Scientist: The target is a DUF995 domain-containing protein, or possibly one domain of it, from an unclassified Mesorhizobium: MAVSGAAHAAAANDKSTAEAGTAAVPTAYELQLLYAGRTWIWKDGAAYFARDNRHLRAWTSGQGTATVAEGRWLVTKDGKMCMELAWRSKSYTGDQHRTCYSHRIQGRNIEQRKDPDGEWYGFKRSPEDPSDEYKKFEAGDTKGAQFEETRKLVDAKN

The starting binder is a nanobody: EVQLVESGGGLVQPGGSLRLSCAASGRTFSKYDTGWFRQAPGKGRELVASIFVKSGNTYYPDSVEGRFTISRDNAKRMVYLQMNSLRAEDTAVYYCAARDPDSTDDRYDYWGQGTQVTVSS

Predicted complex (target, then binder):
């Protein structure tokens, strides 16, 4: 990812003559390792990033409405992870939609934002911070039972 | 071009510790991601630790998380793997490897010869 370049004034300093927008991003390989085979957990749901075939399964039960999604995930050379999911509930079946999260490196910290206009927040910092979003990740399909329960609710006959 | 040579393998009892070293040659060593792989008899090579040059971040699979630590010293051109709380299933040949972080695939292009680690009572 290219960050916007700094203006090069006549009084250039060595650090300032490098464009301010040349911040590094994690490589696709690093992002693959960070996401693959892990569950990202939020308040009333979770998403599992399968290692094989890049399958993605997600569920939420917020506000009492059972909703599930299935699709795929991918990582990019410009520091993004994208989820391609179609969400459905008993009353709604959505089209497949791509949602991407950008990552950037700030020193020894990885920050994340939801594209296109989300705020940057700590994803995985060194030293670790309790507010890091990566602390909401667990190795393995740790919420798979909840996904299946939710899917059964969505698929149940009235 | 990078050349890698591992050392520090040997026989250790379960619960023991061992430190592997990987000496690198080449002017561009500091620009490569590095990792440790292992290969047990009859199995494929598996990644057990990575350190990423751009982020400084490390990665470990679940099987070794909390027990193995990768580190590197760019000035000495060394990569290390500290292995603690060793188990019989850690028995394998361990390889140091390096990859171009800008590569479009997951391939590691440079490999050492391997060093044997045997965990046995």
């Amino acid at each position: 990812m290219a960050v916007s370049g700094a203006a090069h004034a006549a009084a250039a300093n060595d650090k300032s003559t490098a464009e301010a927008g040349t911040a590094a991003v994690p490589t696709a390989y690093e992002l693959q390792l960070l996401y693959a085979g892990r569950t990202w957990i939020w308040k009333d749901g979770a998403a599992y990033f399968a290692r094989d075939n890049r399958h993605l399964r997600a569920w939420t039960s917020g506000q009492g409405t059972a909703t599930v999604a299935e699709g795929r995930w991918l990582v990019t050379k410009d520091g993004k992870m994208c989820m391609e999911l179609a969400w459905r509930s008993k009353s709604y079946t959505g089209d497949q939609h791509r949602t991407c999260y950008s990552h950037r490196i700030q020193g020894r910290n990885i920050e994340q934002r939801k594209d296109p206009d989300g705020e940057w927040y700590g994803f995985k910092r060194s030293p670790e911070d309790p507010s890091d979003e990566y602390k909401k990740f667990e190795a393995g399909d740790t919420k798979g039972a909840q996904f299946e329960e939710t899917r059964k609710l969505v698929d149940a006959k009235n | 071009e990078v050349q890698l040579v591992e050392s520090g393998g040997g026989l250790v009892q379960p619960g023991g510790s061992l430190r592997l070293s990987c000496a690198a040659s080449g002017r561009t060593f500091s620009k490569y991601d590095t990792g440790w792989f292992r290969q047990a008899p009859g199995k494929g090579r598996e990644l057990v630790a990575s350190i990423f040059v751009k982020s400084g971040n490390t990665y470990y699979p679940d099987s070794v998380e909390g027990r193995f630590t990768i580190s590197r010293d760019n000035a000495k051109r060394m990569v290390y793997l500290q292995m603690n709380s060793l188990r019989a299933e850690d028995t394998a040949v361990y390889y140091c490897a390096a990859r171009d972080p800008d590569s479009t695939d997951d391939r590691y292009d440079y490999w050492g010869q391997g060093t044997q680690v045997t965990v046995s009572s």

Where do they meet?

Colleague: Around a target helix bearing Tyr29, Glu30 and Leu33, with Ile105, Arg108 and Lys124 nearby. The binder approaches mainly through CDR2 and CDR3, and numbering runs sequentially along each chain. All the structures and binding effects here are computed, not measured. Each trial is compared with the parent, the best design up to that point.

Scientist: What happens with Asn57Trp and Tyr59Asp in CDR2, plus Pro101Glu in CDR3?

Colleague: A large predicted loss. In the parent, Asn57 hydrogen-bonds to the target's Glu30 and Lys124, Tyr59 rests against its Leu33, and Pro101 grazes its Thr27. The variant has no reliable pose. Replacing a small polar side chain with a bulky ring, or a ring with a charge, could each do harm, but this trial cannot separate them.

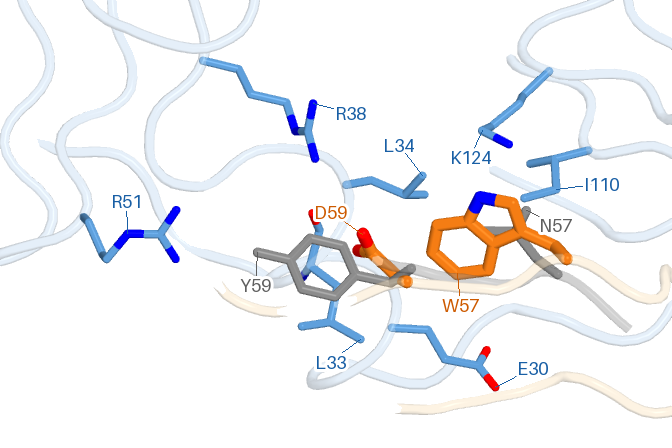
Asn57Trp and Tyr59Asp near the target's Glu30, Leu33 and Lys124, with old side chains gray, new ones orange and target residues blue. Each close-up shows one of several predicted models, with close polar atoms joined by dashes; the text counts only contacts that most of the models share.

Scientist: What about Asp102Leu in CDR3?

Colleague: It is disfavored by the calculation. Neither side chain makes lasting contact with the target, yet the binder's Asn57 loses its hydrogen bond to the target's Glu30. The effect seems indirect, and the contacts don't reveal its route.

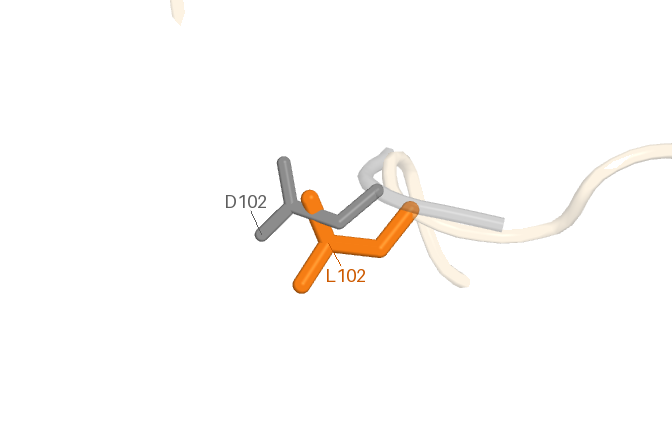
Asp102Leu, with no target residue close enough to draw.

Scientist: And Gly56His in CDR2?

Colleague: A predicted gain, so this becomes the parent. Glycine offers the target's Arg108 a backbone hydrogen bond, whereas histidine lies against that residue. A ring can cover part of arginine's long side chain, and that added surface probably accounts for the gain.

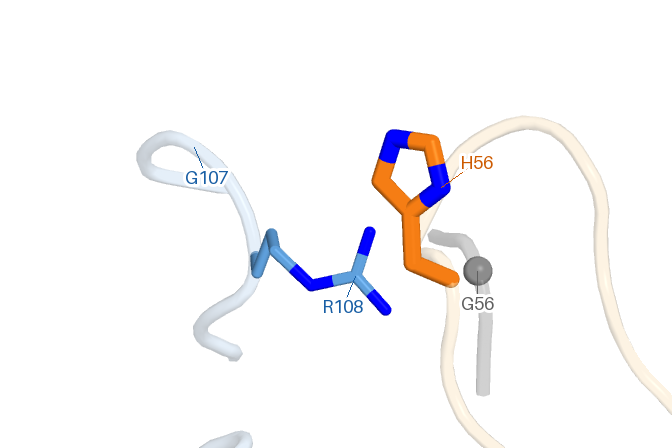
Gly56His beside the target's Gly107 and Arg108.

Scientist: How does Arg99His in CDR3 fare?

Colleague: It is less likely to bind, by the model. Both residues touch the target's Tyr29, so the contacts alone don't explain it. Arginine's reach and positive charge may suit the aromatic ring better than a shorter, mostly neutral histidine does.

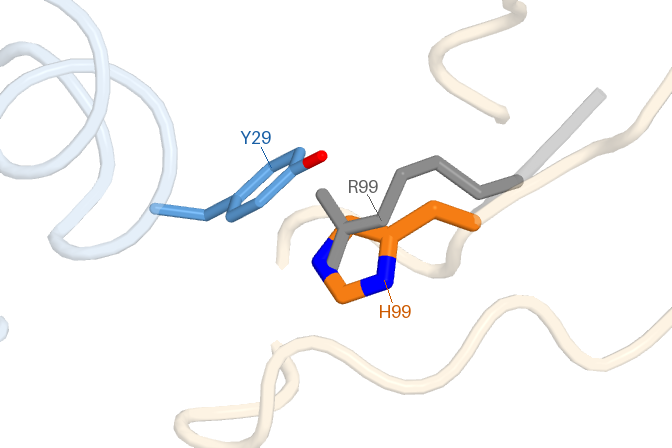
Arg99His next to the target's Tyr29.

Scientist: What does Phe52Tyr do in CDR2?

Colleague: The calculation strongly disfavors it. Phe52 nestles against Tyr29, Glu30 and Leu33 on the target helix, and with tyrosine the model cannot place the binder with confidence. The only addition is a hydroxyl, which suggests a snug site with little tolerance for a polar group.

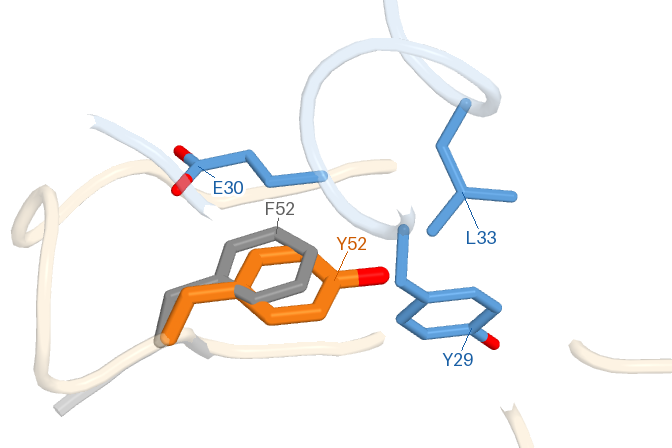
Phe52Tyr laid onto the parent's pose, with the target's Tyr29, Glu30 and Leu33.

Scientist: Suppose CDR2 takes His56Glu, Asn57Thr and Tyr59Phe together.

Colleague: That gives a predicted loss. Glu56 only skims the target's Arg108, despite their opposite charges. Thr57 keeps the hydrogen bond to Glu30 and touches Arg108 and Ile110, but loses Lys124. Phe59 holds on to Leu33 and adds Leu34. The binder's framework Glu65 also comes near the target's Glu128, a repulsive pairing. The weakened polar network may outweigh the new nonpolar contact, though no single mutation can be blamed.

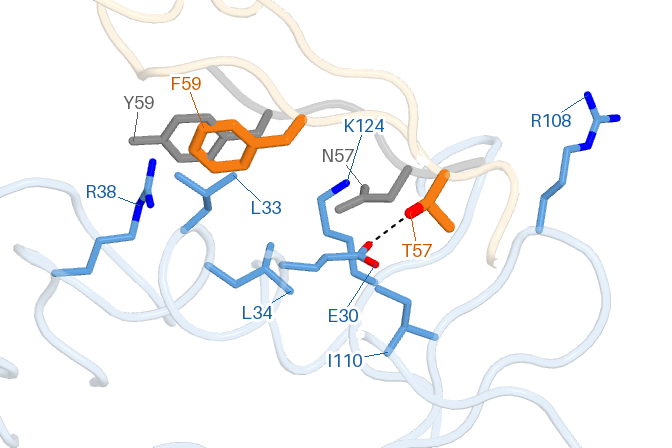
Asn57Thr and Tyr59Phe among target residues including Glu30, Leu33, Leu34 and Lys124.

Scientist: What about Pro101Thr in CDR3?

Colleague: The prediction is essentially unchanged, and the parent stays. Threonine, like proline, just brushes the target's Thr27, so proline's rigid ring seems to matter little here.

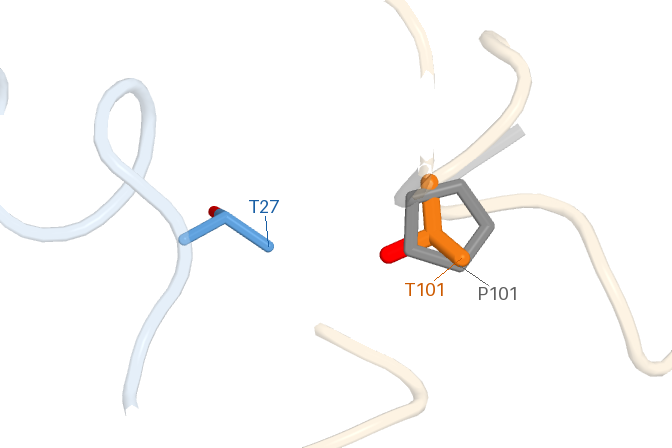
Pro101Thr near the target's Thr27.

Scientist: And Tyr59Asp on its own?

Colleague: Much less likely to bind, by the model. Tyr59 covers the target's Leu33, while the aspartate variant finds no convincing pose. A short, charged side chain is probably a poor partner for that hydrophobic surface. This mutation could have sufficed to spoil the first trial, though that does not clear its companions.

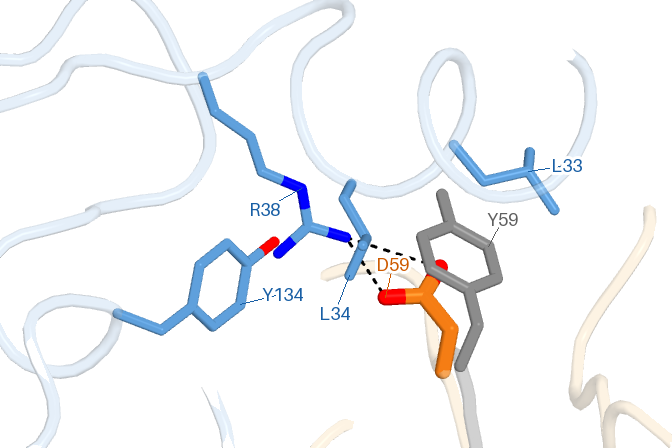
Tyr59Asp with the target's Leu33, Leu34, Arg38 and Tyr134.

Scientist: How about Phe52His in CDR2, with Pro101Val and Asp106Gly in CDR3?

Colleague: The set brings a large predicted loss. No dependable pose remains to show new contacts. Histidine puts a smaller, polar ring where Phe52 meets the target helix, and glycine removes the Asp106 side chain beside the target's Tyr29. Position 101 has already accepted threonine, which is shaped like valine, so I suspect the other two mutations more.

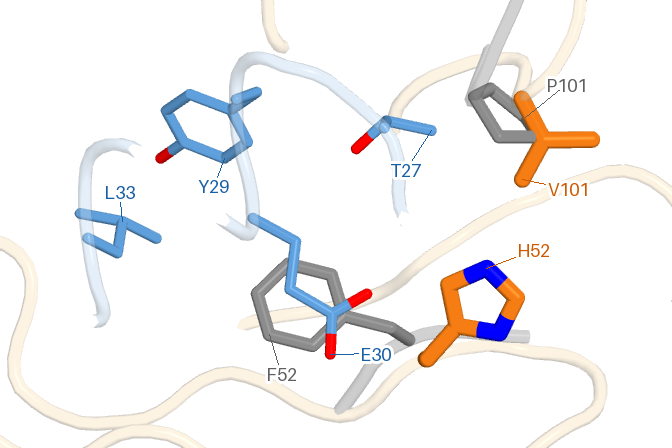
Phe52His and Pro101Val laid onto the parent's pose, with the target's Thr27, Tyr29, Glu30 and Leu33.

Scientist: What comes of Lys54Arg in CDR2?

Colleague: It is favored by the calculation and joins His56 in the parent. Lysine makes only glancing contact with the target's Ile105, while arginine settles against Thr27 in the loop before the helix. The charge is the same, so arginine's longer reach and broad, flat tip are the likely advantage.

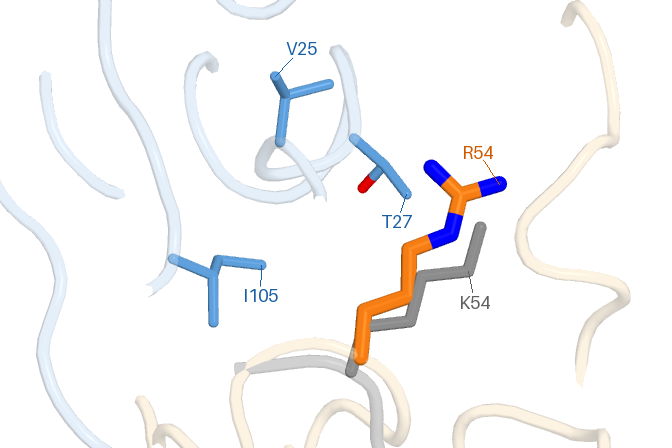
Lys54Arg with the target's Val25, Thr27 and Ile105.

Scientist: And Ser55Glu in CDR2, combined with Arg99Phe and Asp106Val in CDR3?

Colleague: They are heavily disfavored by the calculation. Ser55 hydrogen-bonds to the target's Glu30 and sits against Ile105 and Ile110, and Glu55 retains only Ile105. Phe99 and Val106 still meet Tyr29, but the pose shifts. The binder's His56 leaves Arg108, and its Asn57 lets go of Glu30 and Ile110. A larger, negative side chain beside Glu30 could plausibly push CDR2 away, although the CDR3 mutations may contribute.

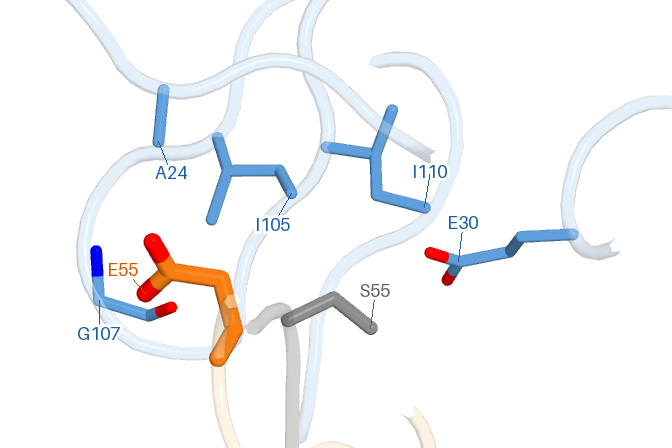
Ser55Glu among target residues including Glu30, Ile105 and Ile110.

Scientist: What about Pro101Ser, Asp102Leu and Thr104Asp, all in CDR3?

Colleague: Together they are more likely to bind, by the model, and all three enter the parent. Ser101 and Leu102 only graze the target's Thr27. Thr104 has no lasting contact, but Asp104 hydrogen-bonds to the backbone of Ala28, lies against Ala28 and Lys77, and forms a main-chain hydrogen bond with Tyr29. In CDR2, Arg54 trades Thr27 for Ile105 and a hydrogen bond to the Val25 backbone, while His56 gains a hydrogen bond to Arg108.

Aspartate suits the start of a helix, where backbone NH groups lack partners. That makes Asp104 the likeliest contributor, especially as Asp102Leu alone was a predicted loss in the starting design, but it is not isolated here.

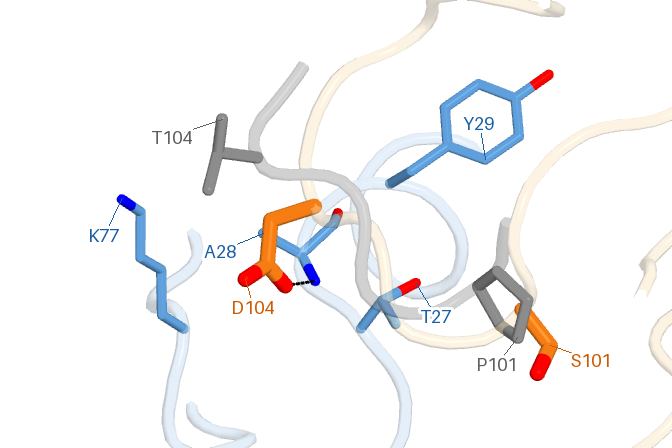
Thr104Asp and Pro101Ser, with the old binder laid onto the new pose, beside the target's Thr27, Ala28, Tyr29 and Lys77.

Scientist: How does Thr58Val in CDR2 compare?

Colleague: The calculation rates it about level, so Thr58 stays. Both residues hydrogen-bond to the target's Lys124 through their own backbone, which presumably explains why swapping a hydroxyl for a methyl matters so little.

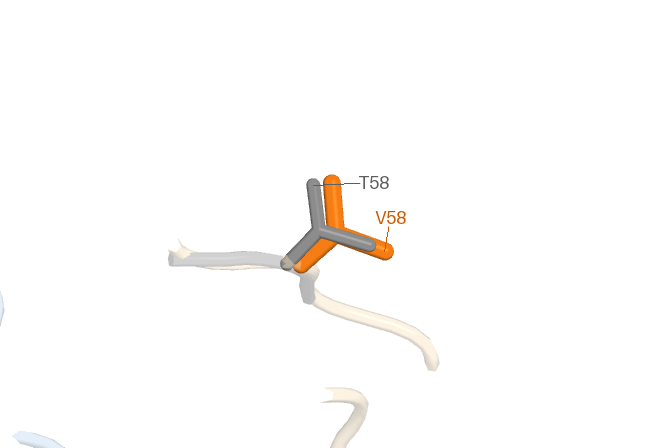
Thr58Val, with no target residue near enough to show.

Scientist: And Asp104Phe in CDR3?

Colleague: The predicted loss is large. Asp104 fits against the target's Ala28, Tyr29 and Lys77, and with phenylalanine the pose becomes uncertain. The ring cannot replace a carboxylate's hydrogen bonding. Since earlier parents hold their pose with threonine here, bulk is probably part of the trouble too.

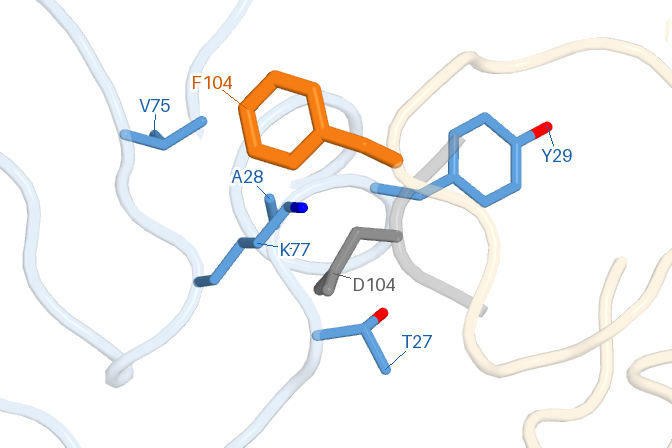
Asp104Phe among target residues including Ala28, Tyr29 and Lys77.

Scientist: What does Ser101Ala do in CDR3?

Colleague: It makes no real difference to the prediction, and Ser101 is kept. Either residue touches the target's Thr27 only lightly, so the hydroxyl appears dispensable.

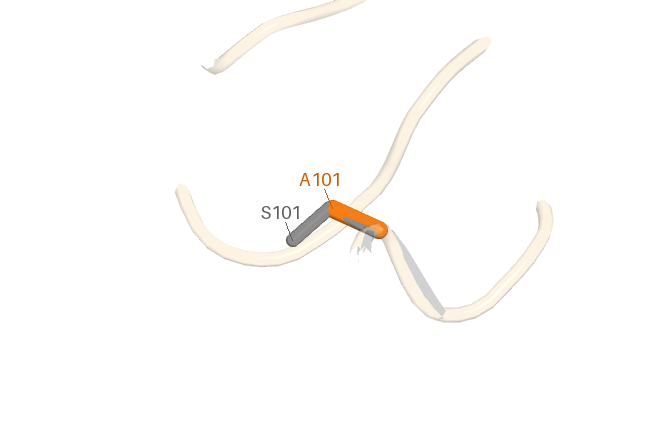
Ser101Ala, with no target residue within drawing range.

Scientist: What about Ser50Val and Phe52His in CDR2, with Asp105Tyr in CDR3?

Colleague: The model finds that combination far less likely to bind. In the parent, Ser50 lightly contacts the target's Tyr29 and Leu33, Asp105 skims Tyr29, and Phe52 sits firmly against the helix. The variant yields no trustworthy pose. Histidine at 52 is again a suspect, but the larger side chains at 50 and 105 could also crowd Tyr29.

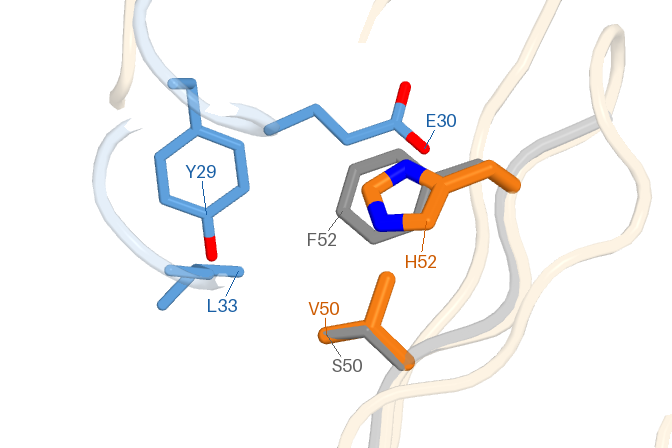
Phe52His and Ser50Val laid onto the parent's pose, with the target's Tyr29, Glu30 and Leu33.

Scientist: And Phe52Asp alone?

Colleague: It is sharply disfavored by the calculation. The model can no longer settle on a pose. Aspartate removes the ring that meets the target's Tyr29 and Leu33, and would bring a negative charge near Glu30. Every replacement tried here is more polar than phenylalanine, consistent with a site that needs a nonpolar ring.

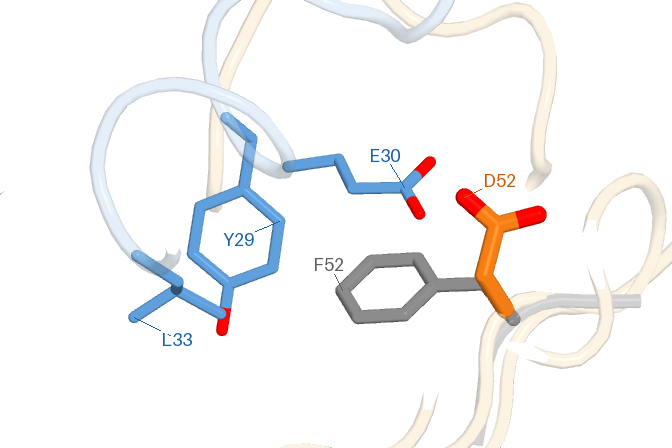
Phe52Asp laid onto the parent's pose, beside the target's Tyr29, Glu30 and Leu33.

Scientist: Which design comes out best overall?

Colleague: The one carrying Lys54Arg, Gly56His, Pro101Ser, Asp102Leu and Thr104Asp. It shows a large predicted gain over the start, with a confidently modelled interface. Its sequence is: EVQLVESGGGLVQPGGSLRLSCAASGRTFSKYDTGWFRQAPGKGRELVASIFVRSHNTYYPDSVEGRFTISRDNAKRMVYLQMNSLRAEDTAVYYCAARDSLSDDDRYDYWGQGTQVTVSS

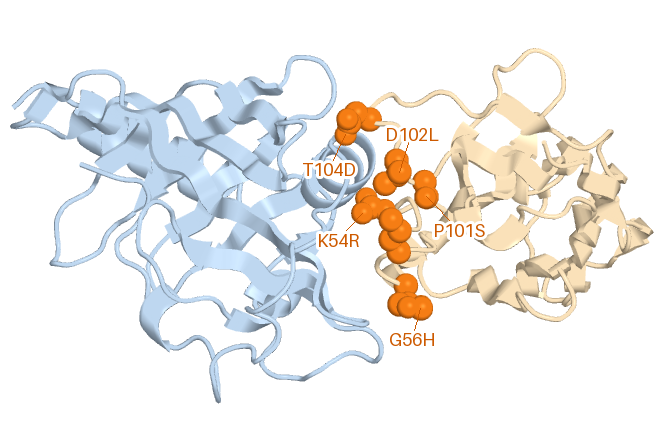
The whole final complex, with the target pale blue, the binder pale orange and side chains that differ from the start as orange spheres.

Scientist: So what does this target want from a binder?

Colleague: The predictions favor nonpolar cover for its helix: phenylalanine at binder position 52 and an aromatic ring at 59, with framework Leu47 also meeting Leu33. Arg99, Asp106 and Tyr108 of the binder surround the target's Tyr29. Small polar side chains, Ser55 and Asn57, supply hydrogen bonds to Glu30, and Asn57 also reaches Lys124.

Around that core, the predictions favor arginine at 54 toward the loop before the helix, histidine at 56 against Arg108, and probably aspartate at 104 by the helix's start. The binder's framework adds a salt bridge from Glu65 to the target's Arg38, though no mutation tests it. Position 58 accepts valine, and 101 tolerates several small residues.

The changes to avoid, by the model, are polar replacements at 52, aspartate at 59, histidine at 99 and a bulky ring at 104. Large or acidic side chains at 55 and 57 also look risky, although that evidence comes only from combined mutations.